Side-chain swaps in an antibody Fv against filamentous hemagglutinin

The target is filamentous hemagglutinin from Lysinibacillus, possibly a single domain of it: MDELANSGVKYNPNDVVAVTKNADGKIVWLENGNSQAGFNHILNHADEFATKGINQSQLPEFITKAVSEGKIVGYQGKGTGRPIYEINFNGQTQRVAITTGSNGFIVGANPVSIK

The starting Fv, with its heavy and light chains each numbered sequentially: VH: EVQLQQSGPELVKPGASVKMSCKASGYSITDKFIHWVKQKPGQGLEWIGYIYPGEGITKYNEKFKGKATLTSDKSSSTAYMELSSLTSEDSAVYYCARFGNDTYWGQGTLVTVSA VL: DIVMTQSPATLSVTPGDRVSLSCRASQSIGFALHWYRQKSHESPRLLIKYLNRLASGIPSRFSGSGSGSDFTLSINSVEPEDVGVYYCQNIDQPPYTFGSGTKLEIK

A model of the two together, with the target as the first chain:
């Protein structure tokens, strides 16, 4: 919270769910947002995460851990794509694609299957 | 706008089966899980299970395995629940719903099992 | 299965009263709790999502609070239209169990 407040980026302090730093030391944060971006958007996909054994209450921890500690193993979608992070979570290897805006706002996330 | 429109009331005999529908509009049925919930008259709510039409994934509350069967038809944007071997304990209102940050309920389907 | 325990079973109040409804989970579900009100012959209506977030179109007299396994729905000044049965729901993990409900009625 204090690091985000001192960063000078625009954010809604009443809606912040989690704050972390990515591998480059840049501040990234998860805020409730709306149905199109942020934690509320991710929560509308919560059932998909649940099929991977990631409970809804674990989502803030899982997403922030992936961004801060995860290894990028690929990209999903068009253009440069959404980075796919790989981490160990709940004793299992998990993959998650996470979009972060240029300012550090976590825009969206979706689970990625490992084959 | 998102809507879940359920089929009309059913009056059925013990031992028969009944299949009810839940038509989704305002979004692609392949994008979200559809949950089913039972409510006996004057009683509380019981989660039955879900279907994810996009991947054909189902999950059932153990109590309803063998009683309920969840299916979908992507082309008609409709989810179905079939109840088998009906008894008076199956007389209830059955809801379809989406859960998450954006939550929607159908209007319910009344099933009455009467000799 | 996560058991959701609601109390009291029935609450009789006078309009204008401040009331609190309790919901307990048998294990921690974090913030993953929804509150609903169900009026007679209607589908449940979402009031509070994810512990303490007011659902769209819900008056500000409703609020949610709590921690991991112990949750409260508060109505700061009850109105006659608030009559109904209130349910909490575990949305953390399947089975997505509901509490037994609290019936709110006007004296």
């Amino acid at each position: 919270m204090d690091e985000l407040a001192n960063s000078g980026v625009k954010y809604n302090p009443n809606d912040v769910v989690a704050v972390t730093k990515n591998a480059d030391g840049k501040i990234v944060w998860l805020e409730n947002g709306n149905s199109q971006a942020g934690f509320n958007h991710i929560l509308n996909h919560a059932d998909e995460f649940a099929t991977k054994g990631i409970n809804q209450s674990q989502l803030p921890e899982f997403i922030t851990k992936a961004v801060s500690e995860g290894k990028i193993v690929g990209y999903q979608g068009k253009g440069t794509g959404r980075p796919i992070y790989e981490i160990n979570f709940n004793g299992q290897t998990q993959r998650v694609a996470i979009t972060t805006g240029s300012n550090g706002f976590i825009v969206g996330a979706n689970p990625v299957s490992i084959k | 706008e998102v809507q879940l429109q359920q089929s009309g009331p059913e009056l059925v005999k013990p031992g028969a089966s009944v299949k009810m529908s839940c038509k989704a509009s305002g979004y692609s049925i392949t994008d979200k899980f559809i949950h089913w919930v039972k409510q006996k008259p004057g009683q509380g709510l019981e989660w039955i299970g879900y279907i994810y039409p996009g991947e054909g994934i189902t999950k059932y509350n153990e109590k309803f395995k063998g009683k309920a069967t969840l299916t979908s038809d992507k082309s008609s944007s409709t989810a179905y629940m079939e109840l088998s071997s009906l008894t008076s304990e199956d007389s209830a209102v059955y809801y379809c719903a989406r859960f998450g940050n954006d939550t929607y309920w159908g209007q319910g389907t009344l099933v009455t099992v009467s000799a | 299965d996560i058991v959701m325990t609601q109390s009291p079973a029935t609450l009789s109040v006078t309009p204008g009263d401040r009331v609190s409804l309790s919901c307990r989970a048998s294990q921690s579900i974090g913030f993953a709790l929804h509150w609903y009100r169900q009026k007679s012959h209607e589908s449940p209506r979402l009031l509070i999502k994810y512990l303490n977030r007011l659902a769209s179109g819900i008056p500000s007299r409703f609020s949610g609070s709590g921690s991991g396994s112990d949750f409260t729905l508060s109505i700061n000044s009850v109105e006659p239209e608030d009559v109904g049965v209130y349910y909490c729901q575990n949305i953390d993990q399947p089975p997505y169990t509901f509490g037994s409900g609290t019936k709110l009625e006007i004296k």

Every structure and binding outcome here comes from prediction, and none has been measured.

The first variant combines heavy Phe33Tyr with light Gly30Trp. Heavy Phe33, in CDR-H1, lies against target Asp47, Glu48 and Thr51, while light Gly30, in CDR-L1, only grazes target Ser57. The pair is predicted to bind far worse and is dropped. No reliable bound structure emerges. Both swaps add bulk, so crowding is plausible, but either could be responsible.

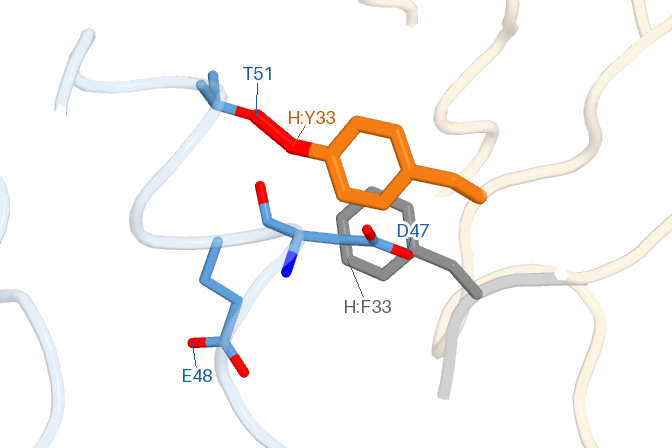
Heavy Phe33Tyr beside target Asp47, Glu48 and Thr51, with the old side chain gray, the new one orange and target residues blue. These views use one predicted model apiece and draw its polar contacts as dashes; the text goes by what most predictions agree on, which may be fewer bonds.

Heavy Asn101Ser comes with light Gln93Leu. In CDR-H3, Asn101 rests on target Asn40 and hydrogen-bonds through its backbone to target Asn44; in CDR-L3, Gln93 leans on target Asn55. Predicted binding is about the same, so the starting design remains the incumbent. Serine keeps the old contacts and adds a hydrogen bond to Asn40, and leucine still meets Asn55. Neither original amide seems essential.

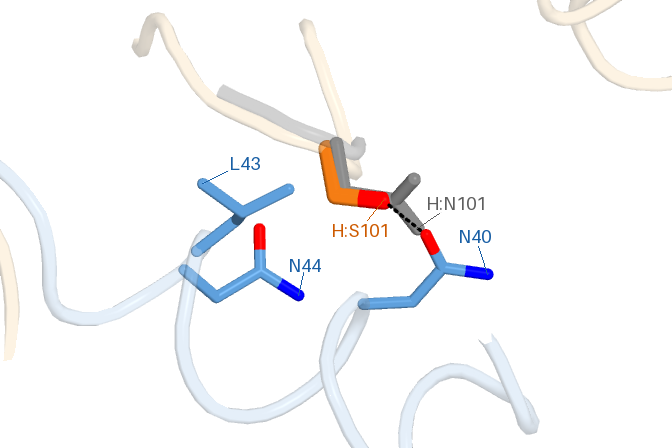
Heavy Asn101Ser with target Asn40, Leu43 and Asn44.

Next are heavy Lys32Arg and light Gly30Glu. The lysine, in CDR-H1, donates a hydrogen bond to the backbone of target Asn44, and the glycine sits at the edge of target Ser57. The swaps leave predicted binding essentially unchanged and are not kept. Arginine only brushes target Asn44 and His45, while glutamate settles against Ser57. A loss and a gain may cancel, or neither may matter much.

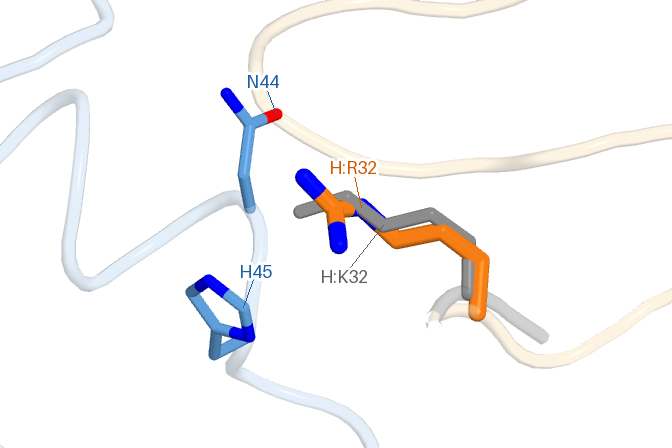
Heavy Lys32Arg near target Asn44 and His45.

Heavy Asn101Asp puts a negative charge on the CDR-H3 residue that contacts target Asn40 and Asn44. The variant is predicted to bind about as well as the incumbent, which stays. Aspartate makes only glancing contact with target Asn40, Leu43 and Asn44. Since loosening these contacts costs so little, they probably contribute little.

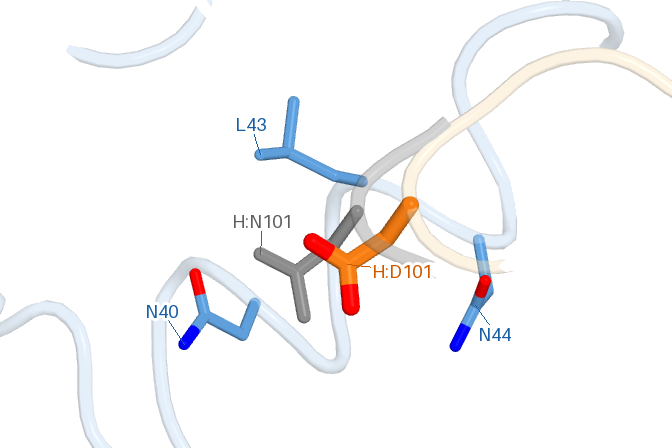
Heavy Asn101Asp with target Asn40, Leu43 and Asn44.

Light Gly30Ser is paired with light Tyr50Asp. The glycine is just within reach of target Ser57, and the tyrosine, in CDR-L2, covers target Leu43 and hydrogen-bonds to target Gln56. Together the swaps are predicted to impair binding severely, and both are discarded. The complex cannot be modelled with confidence. A short carboxylate would be a poor neighbor for leucine and might not reach Gln56, though the serine could share the blame.

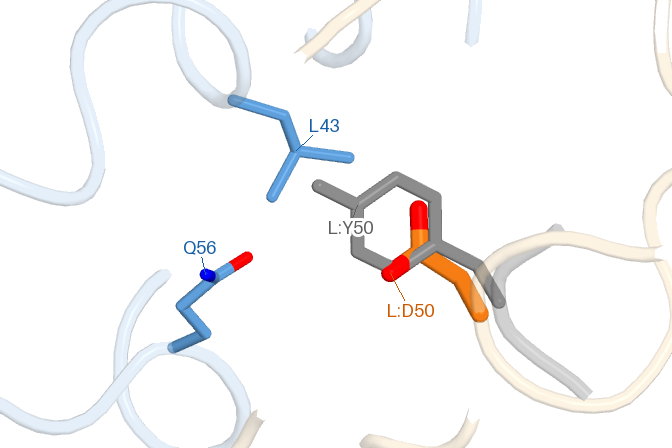
Light Tyr50Asp, laid onto the incumbent's pose, with target Leu43 and Gln56.

Light Tyr50Arg, on its own, replaces the same ring beside target Leu43 and Gln56. This variant is predicted to bind better and becomes the incumbent. Arginine still lies on Leu43 and now hydrogen-bonds to target Asn40, while light Phe31 closes onto Gln56. Heavy Asn101 loses its contact with Asn40, and both it and heavy Asp102 give up their backbone hydrogen bonds to target Asn44. Arginine likely suits the site because its long aliphatic stem can cover leucine while its guanidinium reaches the surrounding amides.

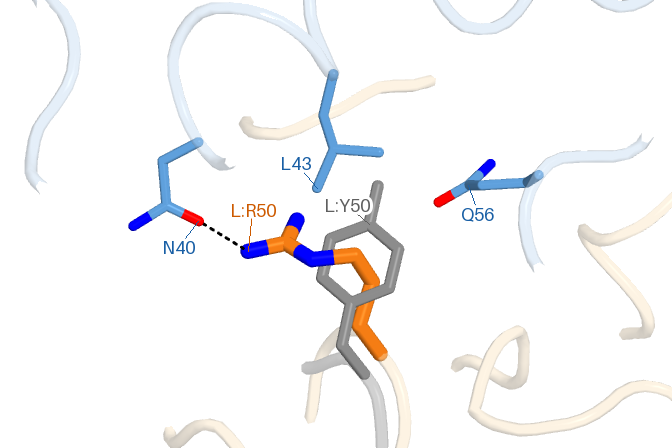
Light Tyr50Arg among target Asn40, Leu43 and Gln56.

On that background come heavy Tyr52Asn and light Ile29His. The tyrosine, in CDR-H2, rests against target Glu48, and the isoleucine, in CDR-L1, skims target Ser57. The combination is predicted to bind worse and is set aside. Heavy Asn52 has no lasting contact with the target, and light His29 stays peripheral. Gains elsewhere, including a hydrogen bond from light Arg50 to target Asn32, do not compensate. Losing the aromatic surface is a likely cause, although histidine might also disturb its own loop.

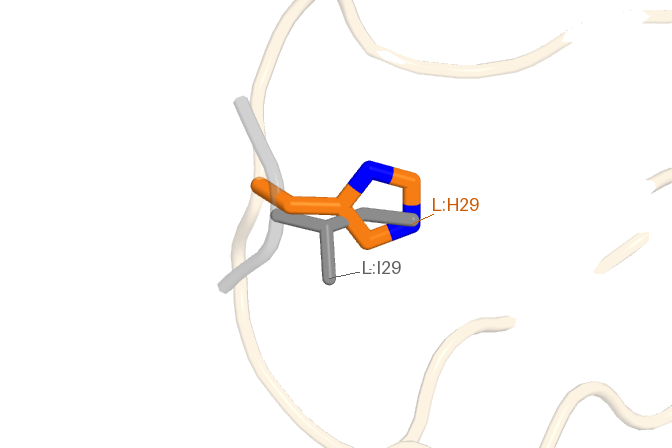
Light Ile29His, with no target residue near enough to be drawn.

Light Ile91Val trims a CDR-L3 residue whose backbone hydrogen-bonds to target Gln56. No real change in binding is predicted, and isoleucine is retained. Valine preserves the bond, as one would expect of a main-chain interaction. Light Arg53 also picks up a salt bridge to target Asp15, with no evident benefit.

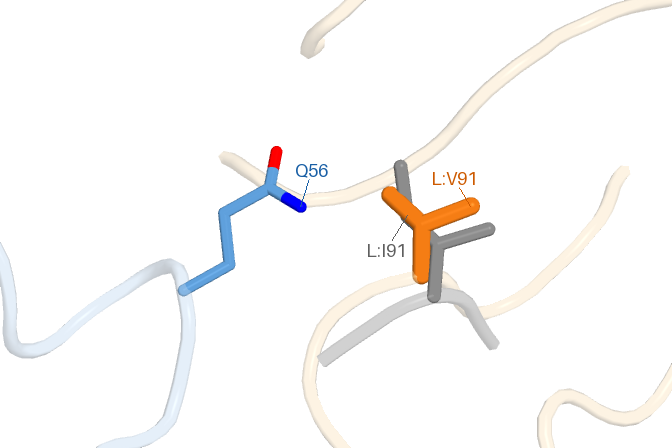
Light Ile91Val beside target Gln56.

Light Asp92Tyr alters the neighboring position. This aspartate sits against target Asn55, pairs backbone to backbone with target Gln56, and hydrogen-bonds to the main chain of Gln56 and Ser57 as well as to the Ser57 side chain. The swap is predicted to impair binding greatly, so the incumbent stands. There is no trustworthy pose to inspect. Aspartate appears to cap the start of a target helix, where exposed backbone NH groups welcome a compact carboxylate, and a phenol ring could hardly do the same.

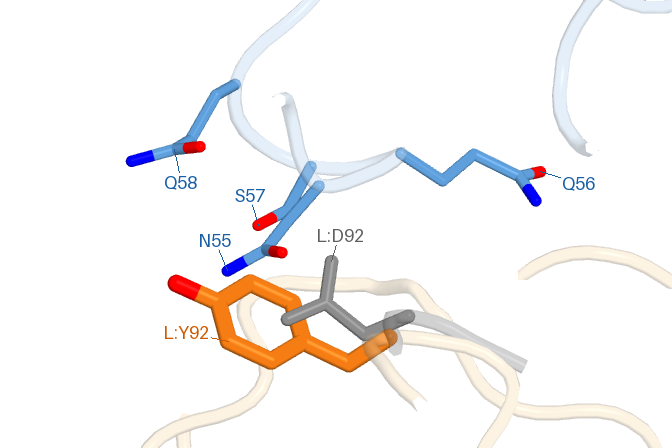
Light Asp92Tyr, laid onto the incumbent's pose, with target Asn55, Gln56, Ser57 and Gln58.

Light Ile91Leu and light Asp92Glu change both residues that hold target Gln56 through their backbones, the aspartate also engaging target Asn55 and Ser57. This variant is predicted to bind worse and is not carried forward. Leucine keeps its backbone bond, and glutamate reproduces the aspartate's hydrogen bonds while also pressing on Ser57, so the contacts do not explain the loss. Fitting in an extra methylene may introduce strain, but an effect of leucine cannot be excluded.

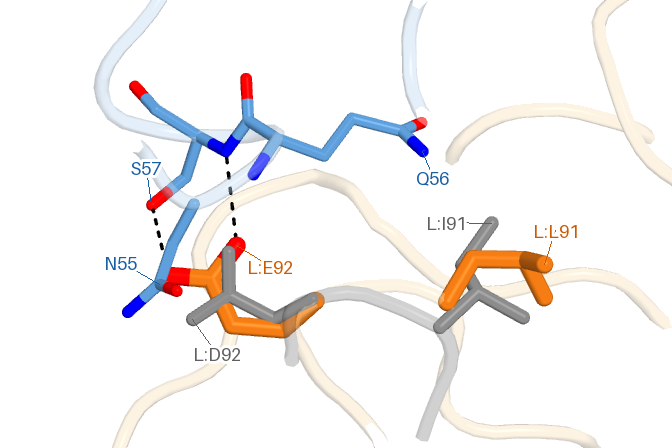
Light Asp92Glu and Ile91Leu with target Asn55, Gln56 and Ser57.

Light Tyr96Phe removes a hydroxyl from CDR-L3. This tyrosine hydrogen-bonds to target Asp47 in the starting design, but in the incumbent it only grazes target Asp47 and Ala50. The swap is predicted to impair binding, and tyrosine stays. Phenylalanine remains at the fringe of Asp47, while heavy Asn101 gains hydrogen bonds to target Asn40 and Asn44. These contacts offer no clear explanation; perhaps the hydroxyl gives Asp47 a more polar environment.

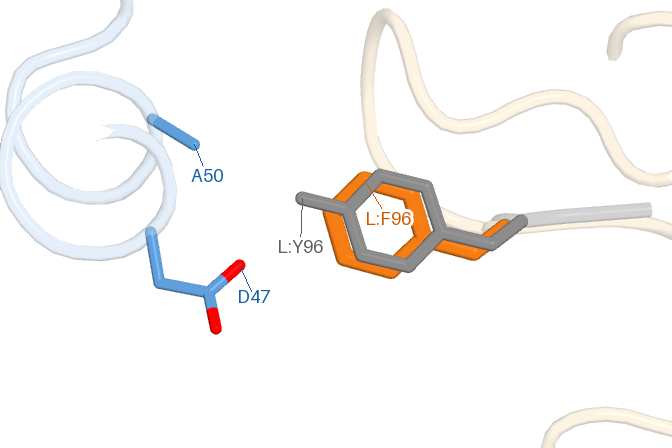
Light Tyr96Phe near target Asp47 and Ala50.

Light Asp92Gln places a neutral amide where the carboxylate meets target Asn55, Gln56 and Ser57. Far worse binding is predicted, and the variant is dropped. It yields no dependable bound arrangement. Glutamine is about the size of glutamate, which keeps the pose, so the negative charge probably matters here.

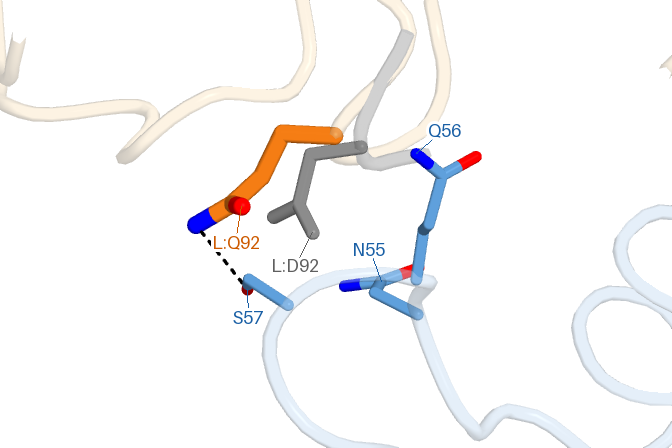
Light Asp92Gln with target Asn55, Gln56 and Ser57.

Light Ile91Asn puts a polar side chain on the residue whose main chain bonds to target Gln56. Predicted binding holds level, leaving the incumbent in place. Asparagine makes the same bond, as valine and leucine do, which suggests that the target mainly recognizes the backbone at this position.

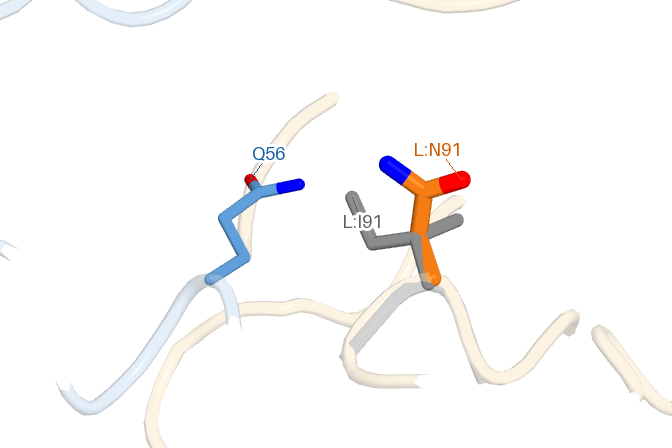
Light Ile91Asn beside target Gln56.

Heavy Gly100Asn adds a side chain at a CDR-H3 position with no consistent target contact. It is predicted to improve binding, and joins light Arg50 in a new incumbent. The asparagine fits against target Ala46 and Asp47 and hydrogen-bonds to both Asp47 and Gln56. Next door, heavy Asn101 now touches target Leu43 and bonds to target Asn44 and the backbone of Asn40. An amide can both donate and accept hydrogen bonds, and this one seems to fill a gap between two helical stretches of the target.

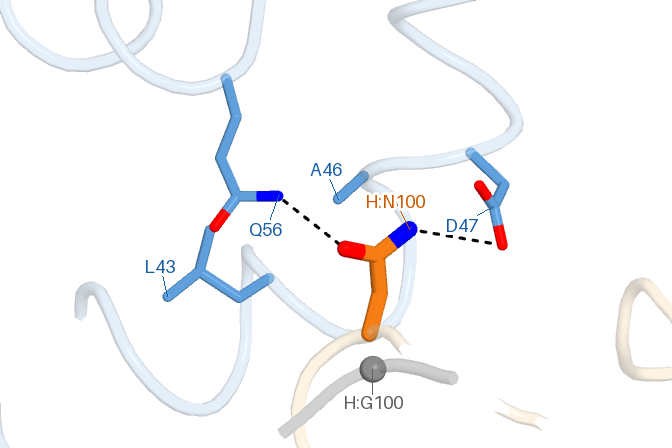
Heavy Gly100Asn among target Leu43, Ala46, Asp47 and Gln56.

Heavy Asn101Thr replaces the residue making those new contacts with target Asn40, Leu43 and Asn44. The variant is predicted to bind much like the incumbent and is not adopted. Threonine simply rests on Asn44 without the hydrogen bonds, and light Arg53 gains one to target Asn32. As with serine and aspartate, the position looks permissive.

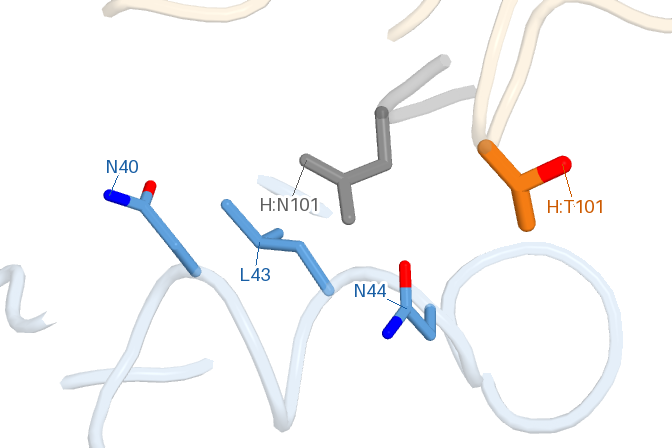
Heavy Asn101Thr with target Asn40, Leu43 and Asn44.

Heavy Asp31Lys and heavy Phe33Leu arrive together in CDR-H1. The aspartate has no stable partner on the target, while the phenylalanine spans target Asp47, Glu48 and Thr51. The pair is predicted to bind better, and both swaps enter the incumbent. Lysine lies along Glu48, and leucine sits on Asp47 and hydrogen-bonds to it through the backbone. Heavy Lys32 regains its bond to the backbone of target Asn44 and heavy Tyr52 meets Thr51, although heavy His35 loses its bond to Asp47. A positive charge should suit this acidic patch, and the smaller leucine may let the loop approach more closely, but the two effects cannot be separated.

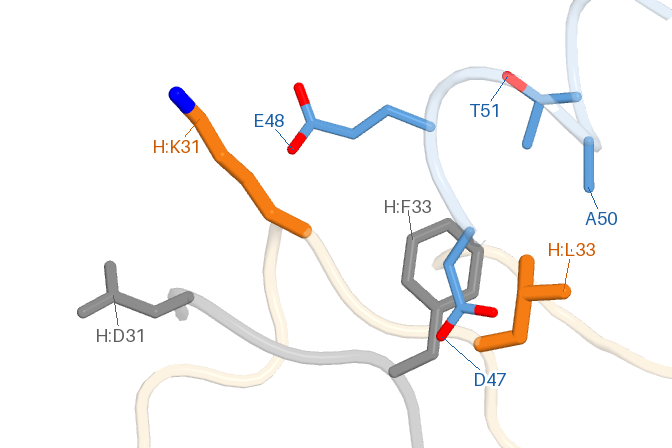
Heavy Phe33Leu and Asp31Lys with target Asp47, Glu48, Ala50 and Thr51.

Heavy Lys32Asp is combined with light Asp92Thr. The lysine bonds to the backbone of target Asn44, and the aspartate holds target Gln56 and Ser57. This variant is predicted to bind far worse and is discarded. No convincing complex forms in the model. Losing the light-chain carboxylate fits the earlier results at that position, but a new acid near target Asp47 and Glu48 could also be repelled.

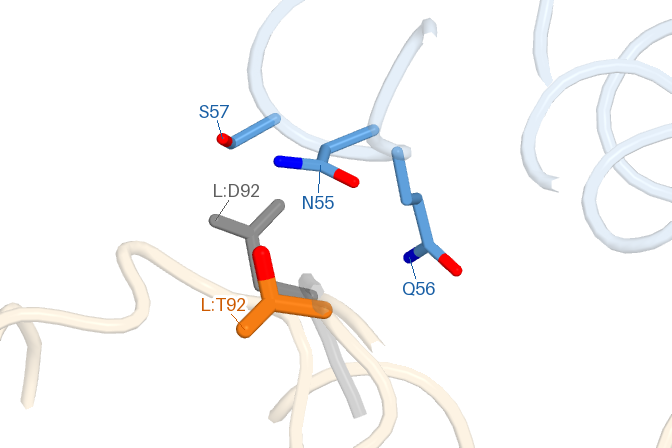
Light Asp92Thr with target Asn55, Gln56 and Ser57.

The best design overall carries light Tyr50Arg with heavy Gly100Asn, Asp31Lys and Phe33Leu. It is predicted to bind far better than the starting Fv, and its interface is modelled with confidence.

Its sequence is: VH: EVQLQQSGPELVKPGASVKMSCKASGYSITKKLIHWVKQKPGQGLEWIGYIYPGEGITKYNEKFKGKATLTSDKSSSTAYMELSSLTSEDSAVYYCARFNNDTYWGQGTLVTVSA VL: DIVMTQSPATLSVTPGDRVSLSCRASQSIGFALHWYRQKSHESPRLLIKRLNRLASGIPSRFSGSGSGSDFTLSINSVEPEDVGVYYCQNIDQPPYTFGSGTKLEIK

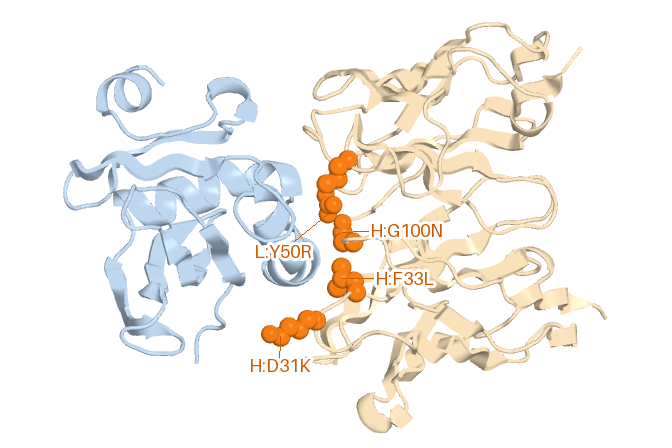
The whole final complex, with the target pale blue, the binder pale orange and side chains that differ from the start as orange spheres.

The predictions favor a binder that holds target Gln56 and Ser57 on one side and the helical stretch from Asn40 to Thr51 on the other. The clearest preference is for aspartate at light 92, a short acid facing the target's backbone. Heavy 100 favors asparagine over glycine, bridging target Asp47 and Gln56. Light 50 favors arginine, which covers target Leu43 alongside light Phe31 and offers a donor to nearby amides; its partner shifts between models and is Gln56 in the final one. Facing target Asp47 and Glu48, lysine at heavy 31 and leucine at heavy 33 are favored as a pair, with a basic residue between them. Tyrosine is worth keeping at light 96, and probably at heavy 52.

Light 91 and heavy 101 accept several side chains without predicted gain. What the predictions discourage most is replacing light Asp92, especially with a neutral residue. With less certainty, because these swaps come in pairs, they also argue against aspartate at light 50 or heavy 32, and against enlarging heavy 33 and light 30 together.